The starting design is a 78-residue minibinder that lies against a polyketide cyclase from an unclassified Rhizobacter, mainly through its third helix. All structures and outcomes here are model predictions, and none has been checked by experiment.

Target: MLQDVRIVTTSIAVPWQVVYEFARQPSLLPQWASGLAAGIVEEDGRWFGDSPMGRVQIEMAPDNPYGVLDHDVTLPDGTVFSNPMRAVANGDGCELSFTVFRADGVDSAQFEKDCAHVAGDLQALKRLMESRAHR

Starting binder: QKDKKDAKAALKAVKNGKPMTLEEALALFEEMKEWYEAGGGSGSAASFFIMFRVFLKRHVPSPEDLEEVQRKIREFLQ

On that helix, the binder's Phe48, Met51, Phe52, Val54 and Phe55 cover a nonpolar patch that includes the target's Met53, Val56, Val73, Leu75 and Phe81. Around it, the binder's Arg53, Lys57 and Arg58 pair with the target's Asp114, Asp104 and Asp77, respectively. Helices 1 and 2 rest on the target's Pro52–Met53 loop. Each candidate changes the binder and is compared with the parent, the best design so far.

## Candidate 1: M51H/R53Q

Met51 sits against the target's Val73, Leu75 and Phe81, while Arg53 touches Gln110 and forms a salt bridge with Asp114. The predicted affinity class for M51H/R53Q is severely compromised. No reliable pose emerges. A polar histidine probably suits this greasy patch poorly, though the lost charge may also contribute.

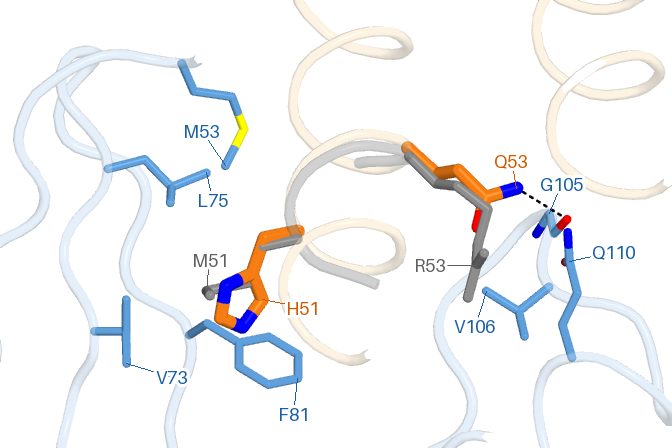
M51H/R53Q near the target's Val73, Leu75, Phe81 and Gln110, with old side chains gray, new ones orange and target residues blue. Each close-up shows one of several predicted models, with close polar atoms joined by dashes; the text counts only contacts that most of the models share.

## Candidate 2: I50D/R53M/R58L

Ile50 and Arg53 both meet the target's Asp114, and Arg58 binds its Asp77 and Thr79. On this prediction, I50D/R53M/R58L would make binding far weaker. The variant cannot be placed with confidence. Removing positive charges and adding a carboxylate beside Asp114 plausibly clashes with this acidic surface.

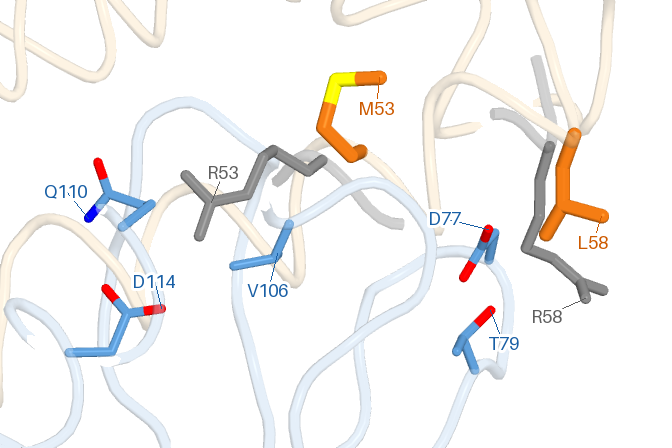
R58L and R53M laid onto the parent's pose, near the target's Asp77, Thr79, Gln110 and Asp114.

## Candidate 3: A45S/A46Y

Ala45 grazes the target's Gly35, and Ala46 rests on its His117. Following A45S/A46Y, computed affinity increases relative to the parent. Ser45 remains marginal, but Tyr46 spreads across the target's Lys113, Asp114 and His117. Nearby, the binder's Ser47 gains a hydrogen bond to Asp114, Ile50 reaches Val106, and Arg53 bonds to the Gly105 backbone. The ring likely covers surface that alanine left open, although neither change is tested alone. This candidate becomes the parent.

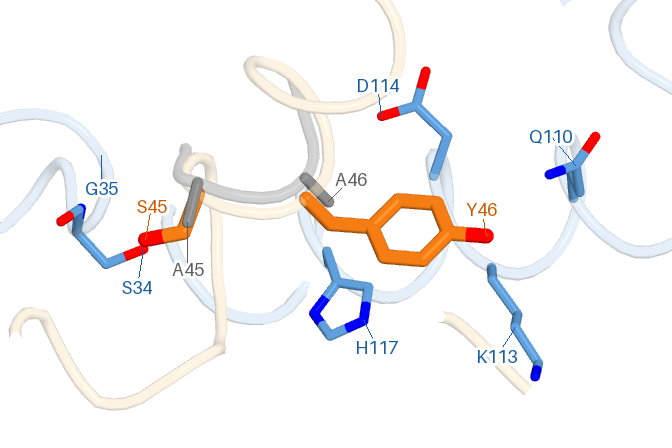
A46Y and A45S beside the target's Ser34, Gly35, Lys113, Asp114 and His117.

## Candidate 4: S44A/I50T

Ser44 hydrogen-bonds to the target's Ser34, Gly35 and Asp121, and Ile50 leans on its Val106. All told, the S44A/I50T variant is predicted to bind about as well as the parent, which stays. Ala44 keeps only a backbone bond to Ser34. Thr50 bonds to Asp114 as the binder's Ser47 lets go of it, and Lys57 regains its salt bridge with the target's Asp104. Gains and losses may cancel.

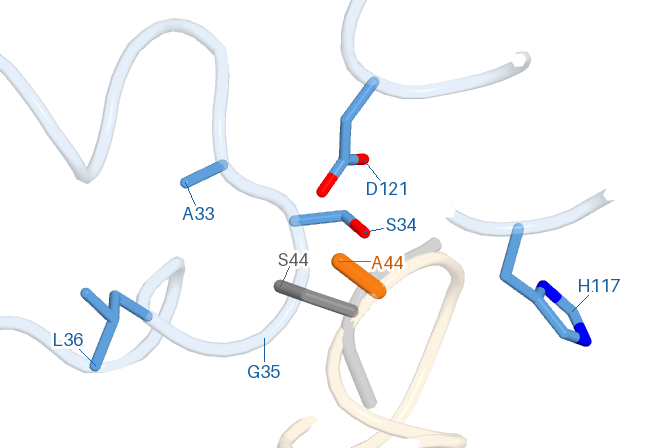
S44A near the target's Ser34, Gly35 and Asp121.

## Candidate 5: V14Y/F52Y/K57N

Val14 and Lys57 only brush the target's Asp77 and Asp104, respectively, while Phe52 presses on its Met53. Predicted affinity for V14Y/F52Y/K57N goes down sharply. With no dependable pose, the cause is uncertain. One possibility is that a hydroxyl at position 52 is hard to accommodate in a nonpolar contact.

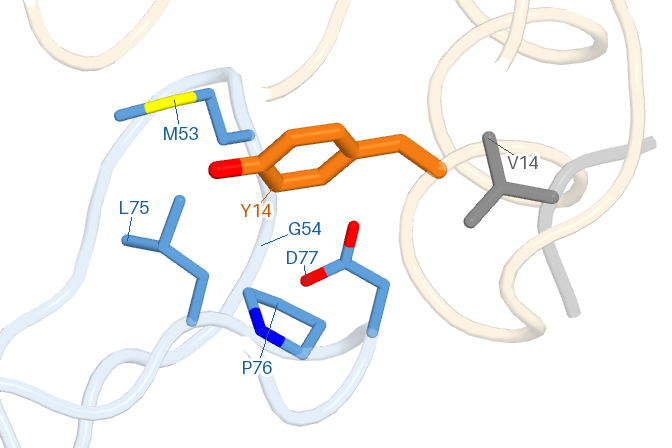
V14Y superimposed on the parent's pose, near the target's Met53, Pro76 and Asp77.

## Candidate 6: L11V/S44A

Leu11 touches the target's Met53, and Ser44 bonds to its Ser34, Gly35 and Asp121. The predicted affinity class for L11V/S44A is essentially unaltered, so the parent is kept. Val11 still reaches Met53, and Ala44 nestles against Ser34 and Gly35 while keeping the backbone bond to Ser34. The serine hydroxyl appears dispensable in this parent.

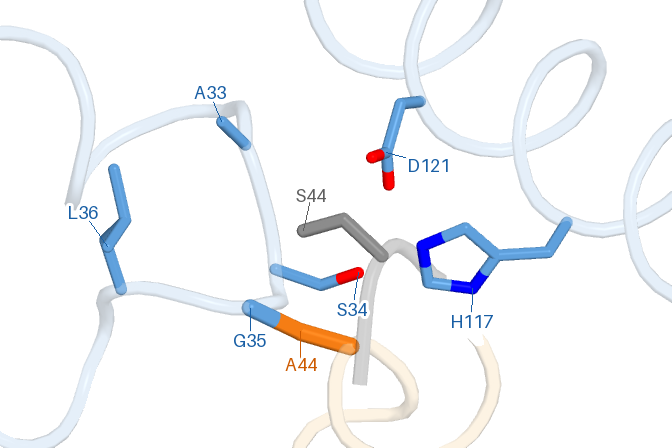
S44A with the target's Ala33–Leu36 loop and Asp121.

## Candidate 7: L11V/V14Y/K57R

Leu11 lies on the target's Met53, while Val14 and Lys57 skim its Asp77 and Asp104. On this prediction, L11V/V14Y/K57R would make binding weaker. Tyr14 bonds to the target's Met53 backbone and touches Pro76 and Asp77, and Arg57 meets Asp104 and Gly105. However, Val11 almost loses touch, and the contacts that the binder's Ser47, Ile50 and Arg53 gained in candidate 3 vanish. Added bulk at the edges may shift helix 3.

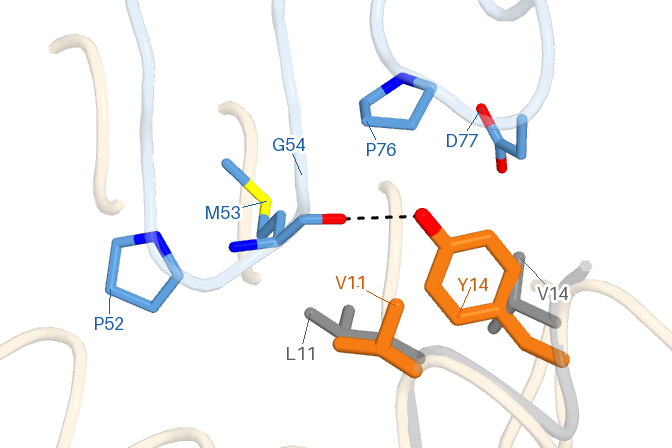
V14Y and L11V near the target's Pro52, Met53, Pro76 and Asp77.

## Candidate 8: S44P/L77N

Ser44 bonds to the target's Ser34, Gly35 and Asp121, and Leu77, in helix 4, makes a backbone bond to its Lys113. Relative to the parent, modelled affinity decreases following S44P/L77N. Pro44 lies against the target's Trp32 and Ala33 without those hydrogen bonds, and Asn77 bonds to His117 instead. The binder's Tyr46 also leaves Lys113. Proline lacks the backbone NH that serine and alanine share, which may matter here, but L77N could be responsible too.

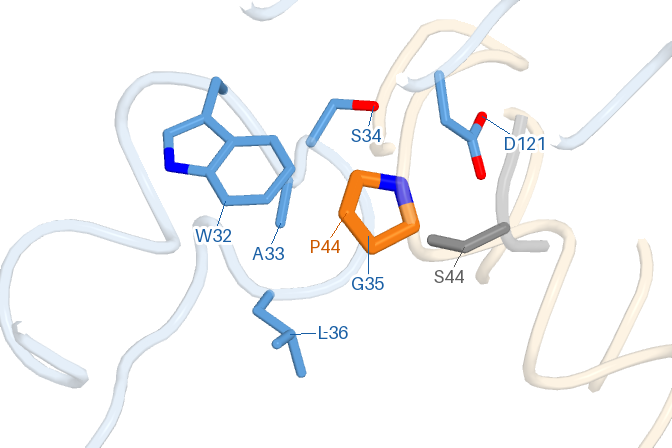
S44P near the target's Trp32, Ala33, Ser34 and Asp121.

## Candidate 9: F52L/R53E/R58W

Phe52 covers the target's Met53, Arg53 bonds to its Gly105 and Gln110, and Arg58 holds its Asp77 and Thr79. All told, F52L/R53E/R58W is expected to bind much more weakly. No convincing pose is found. As in candidate 2, both arginines go and an acid arrives, so electrostatic mismatch is a reasonable suspect, alongside the lost aromatic ring.

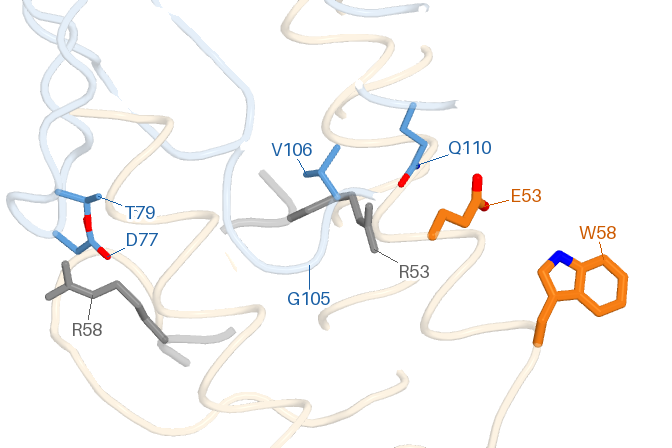
R58W and R53E overlaid on the parent's pose, near the target's Asp77, Thr79, Gly105 and Gln110.

## Candidate 10: E31I/S42D/Y46Q

Glu31 touches the target's Pro52, Ser42 makes a backbone bond to its Ser34, and Tyr46 spans Lys113, Asp114 and His117. Predicted affinity for E31I/S42D/Y46Q goes down. Ile31 retains its contact, Asp42 has no stable partner, and Gln46 no longer reaches Asp114. The binder's Arg53 also releases Gln110. This fits a preference for a broad ring at 46 without isolating it.

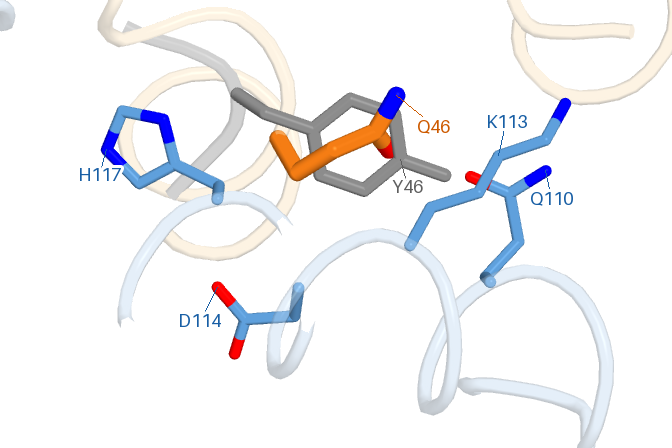
Y46Q against the target's Lys113, Asp114 and His117.

## Candidate 11: L11F/R53L/R58K

Leu11 contacts the target's Met53, Arg53 bonds to its Gly105 and Gln110, and Arg58 engages its Asp77 and Thr79. The predicted affinity class for L11F/R53L/R58K is compromised. Lys58 preserves the arginine's interactions, whereas Phe11 and Leu53 scarcely reach the target. The cost therefore probably lies with these two, and leucine's side chain cannot hydrogen-bond to Gln110.

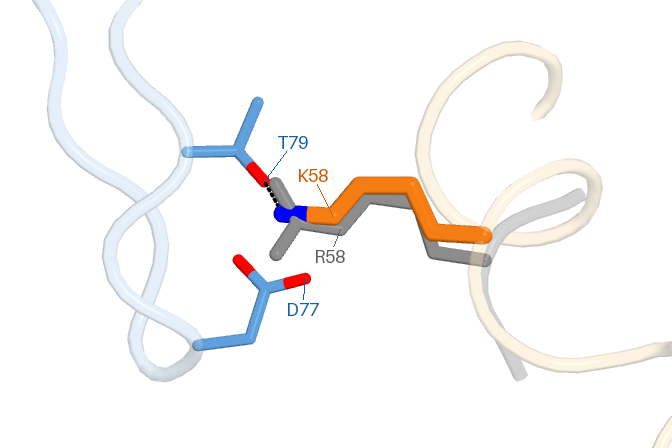
R58K beside the target's Asp77 and Thr79.

## Candidate 12: S47R/R53Q/R58K

Ser47 hydrogen-bonds to the target's Asp114, Arg53 to its Gly105 and Gln110, and Arg58 binds its Asp77 and Thr79. On this prediction, S47R/R53Q/R58K would make binding stronger. Arg47 extends along the target's Phe98 and Val118, bonds to Asn83 and forms a salt bridge with Asp114. Gln53 keeps the Gln110 bond, and Lys58 keeps Thr79 but lacks the Asp77 salt bridge.

Arg47 is the likeliest source of the gain, since its long chain offers nonpolar packing and its tip complements the acid. The tolerance of Gln53 here also casts more suspicion on M51H in candidate 1. All three changes pass into the new parent.

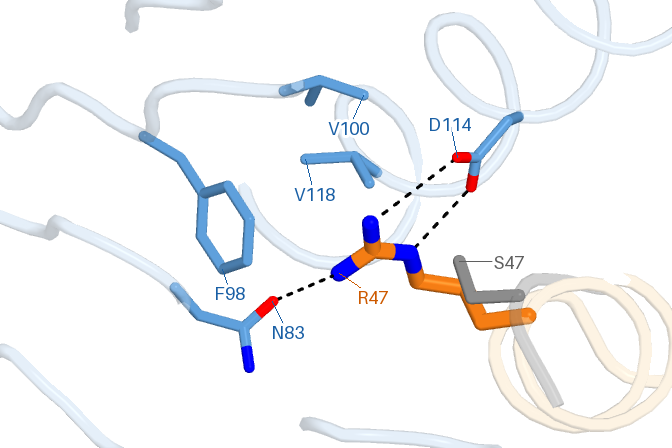
S47R among the target's Asn83, Phe98, Asp114 and Val118.

## Candidate 13: V14I/W35Y/G39M

Val14 grazes the target's Asp77, Trp35 rests on its Pro52, and Gly39 has no lasting contact. Following V14I/W35Y/G39M, computed affinity decreases against the new parent. Ile14 stays marginal, Tyr35 keeps Pro52 and bonds to the target's Gly35 backbone, and Met39 touches its Ala38. The binder's Ser44 stops packing against Gly35, but the contacts offer no clear explanation.

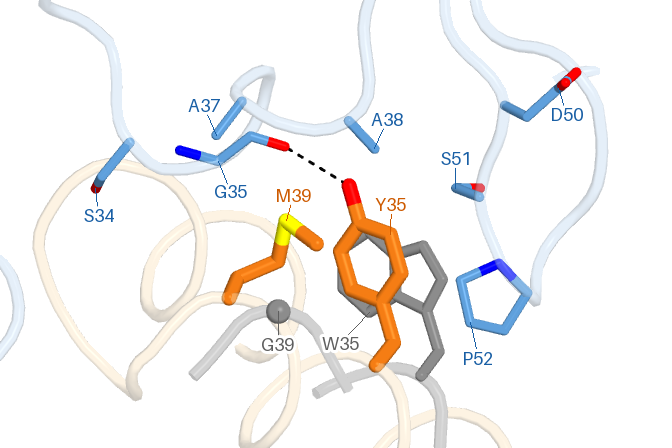
W35Y and G39M near the target's Gly35, Ala38 and Pro52.

## Candidate 14: E31A/S44A

Glu31 lightly touches the target's Pro52, and Ser44 bonds to its Ser34, Gly35 and Asp121. All told, the E31A/S44A variant is predicted to bind more weakly. Ala31 packs against Pro52, while Ala44 touches Leu36 and loses even the backbone bond to Ser34. Alanine was tolerated in candidates 4 and 6, where that bond survived, so the bond may matter more than the hydroxyl. An effect of E31A cannot be excluded.

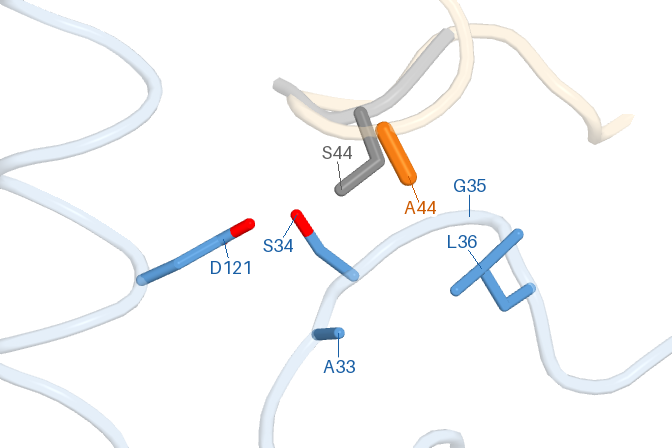
S44A beside the target's Ser34, Gly35, Leu36 and Asp121.

## Candidate 15: L11V/W35Y

Leu11 and Trp35 sit on the target's Met53 and Pro52, respectively. Predicted affinity for L11V/W35Y stays about the same, and the parent is retained. Val11 holds Met53, and Tyr35 covers Ser51 and Pro52. These smaller side chains seem adequate, which points toward V14I or G39M as the liability in candidate 13.

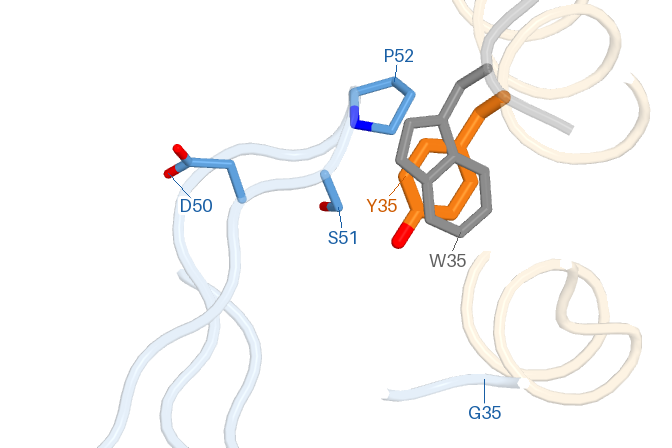
W35Y near the target's Ser51 and Pro52.

## Candidate 16: S62D/R74K

Ser62 lies in a loop with no regular target partner, and Arg74, in helix 4, touches the target's Gln110. The predicted affinity class for S62D/R74K is about unaltered. Asp62 remains unengaged, while Lys74 keeps Gln110 and adds a salt bridge with the target's Asp107. An exposed ion pair competes with water and may add little. The parent stands.

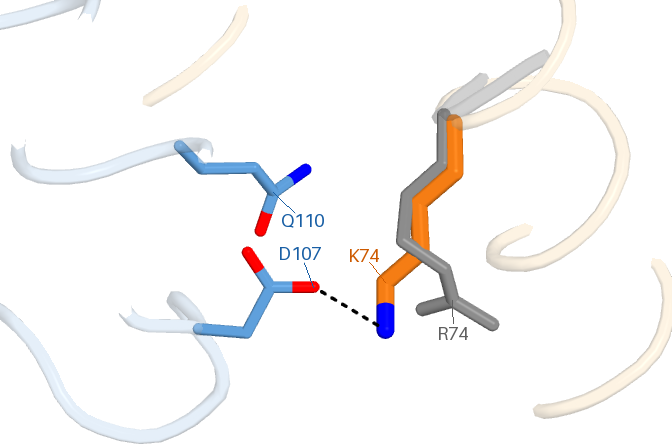
R74K near the target's Asp107 and Gln110.

## What the target asks of a binder

The best design is candidate 12, carrying A45S/A46Y/S47R/R53Q/R58K. Its interface is modelled with confidence, and its predicted binding is far stronger than that of the start.

Final binder: QKDKKDAKAALKAVKNGKPMTLEEALALFEEMKEWYEAGGGSGSSYRFFIMFQVFLKKHVPSPEDLEEVQRKIREFLQ

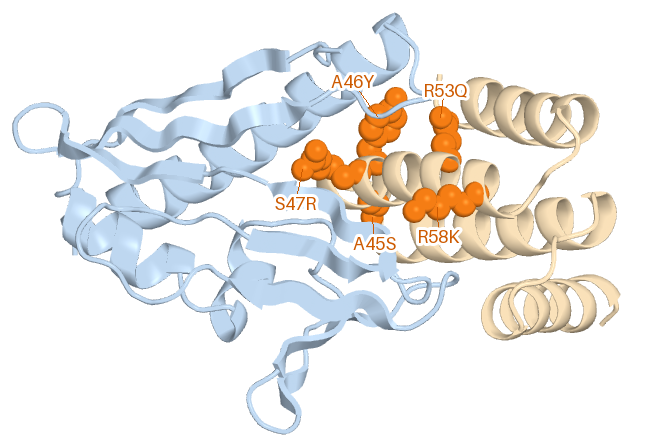
The whole final complex, with the target pale blue, the binder pale orange and side chains that differ from the start as orange spheres.

The predictions favor an interface carried by helix 3, with nonpolar side chains at binder positions 48, 51, 52, 54 and 55 over the patch around the target's Met53, Leu75 and Phe81. Beside this core, they favor a broad aromatic ring at 46 against the target's Lys113 and His117, and a long cation at 47 reaching its Asn83, Phe98 and Asp114. Position 53 suits a hydrogen-bonding partner for Gln110, position 58 arginine or lysine near Asp77 and Thr79, and position 44 a small residue whose backbone bonds to Ser34. Leucine or valine serves at 11, and tryptophan or tyrosine at 35.

The predictions argue against polar groups at 51 or 52, acids at 50 or 53, loss of the charge at 58, proline at 44, and extra bulk at 11, 14 or 39. Each warning comes from changes made in combination, so none is pinned to a single residue.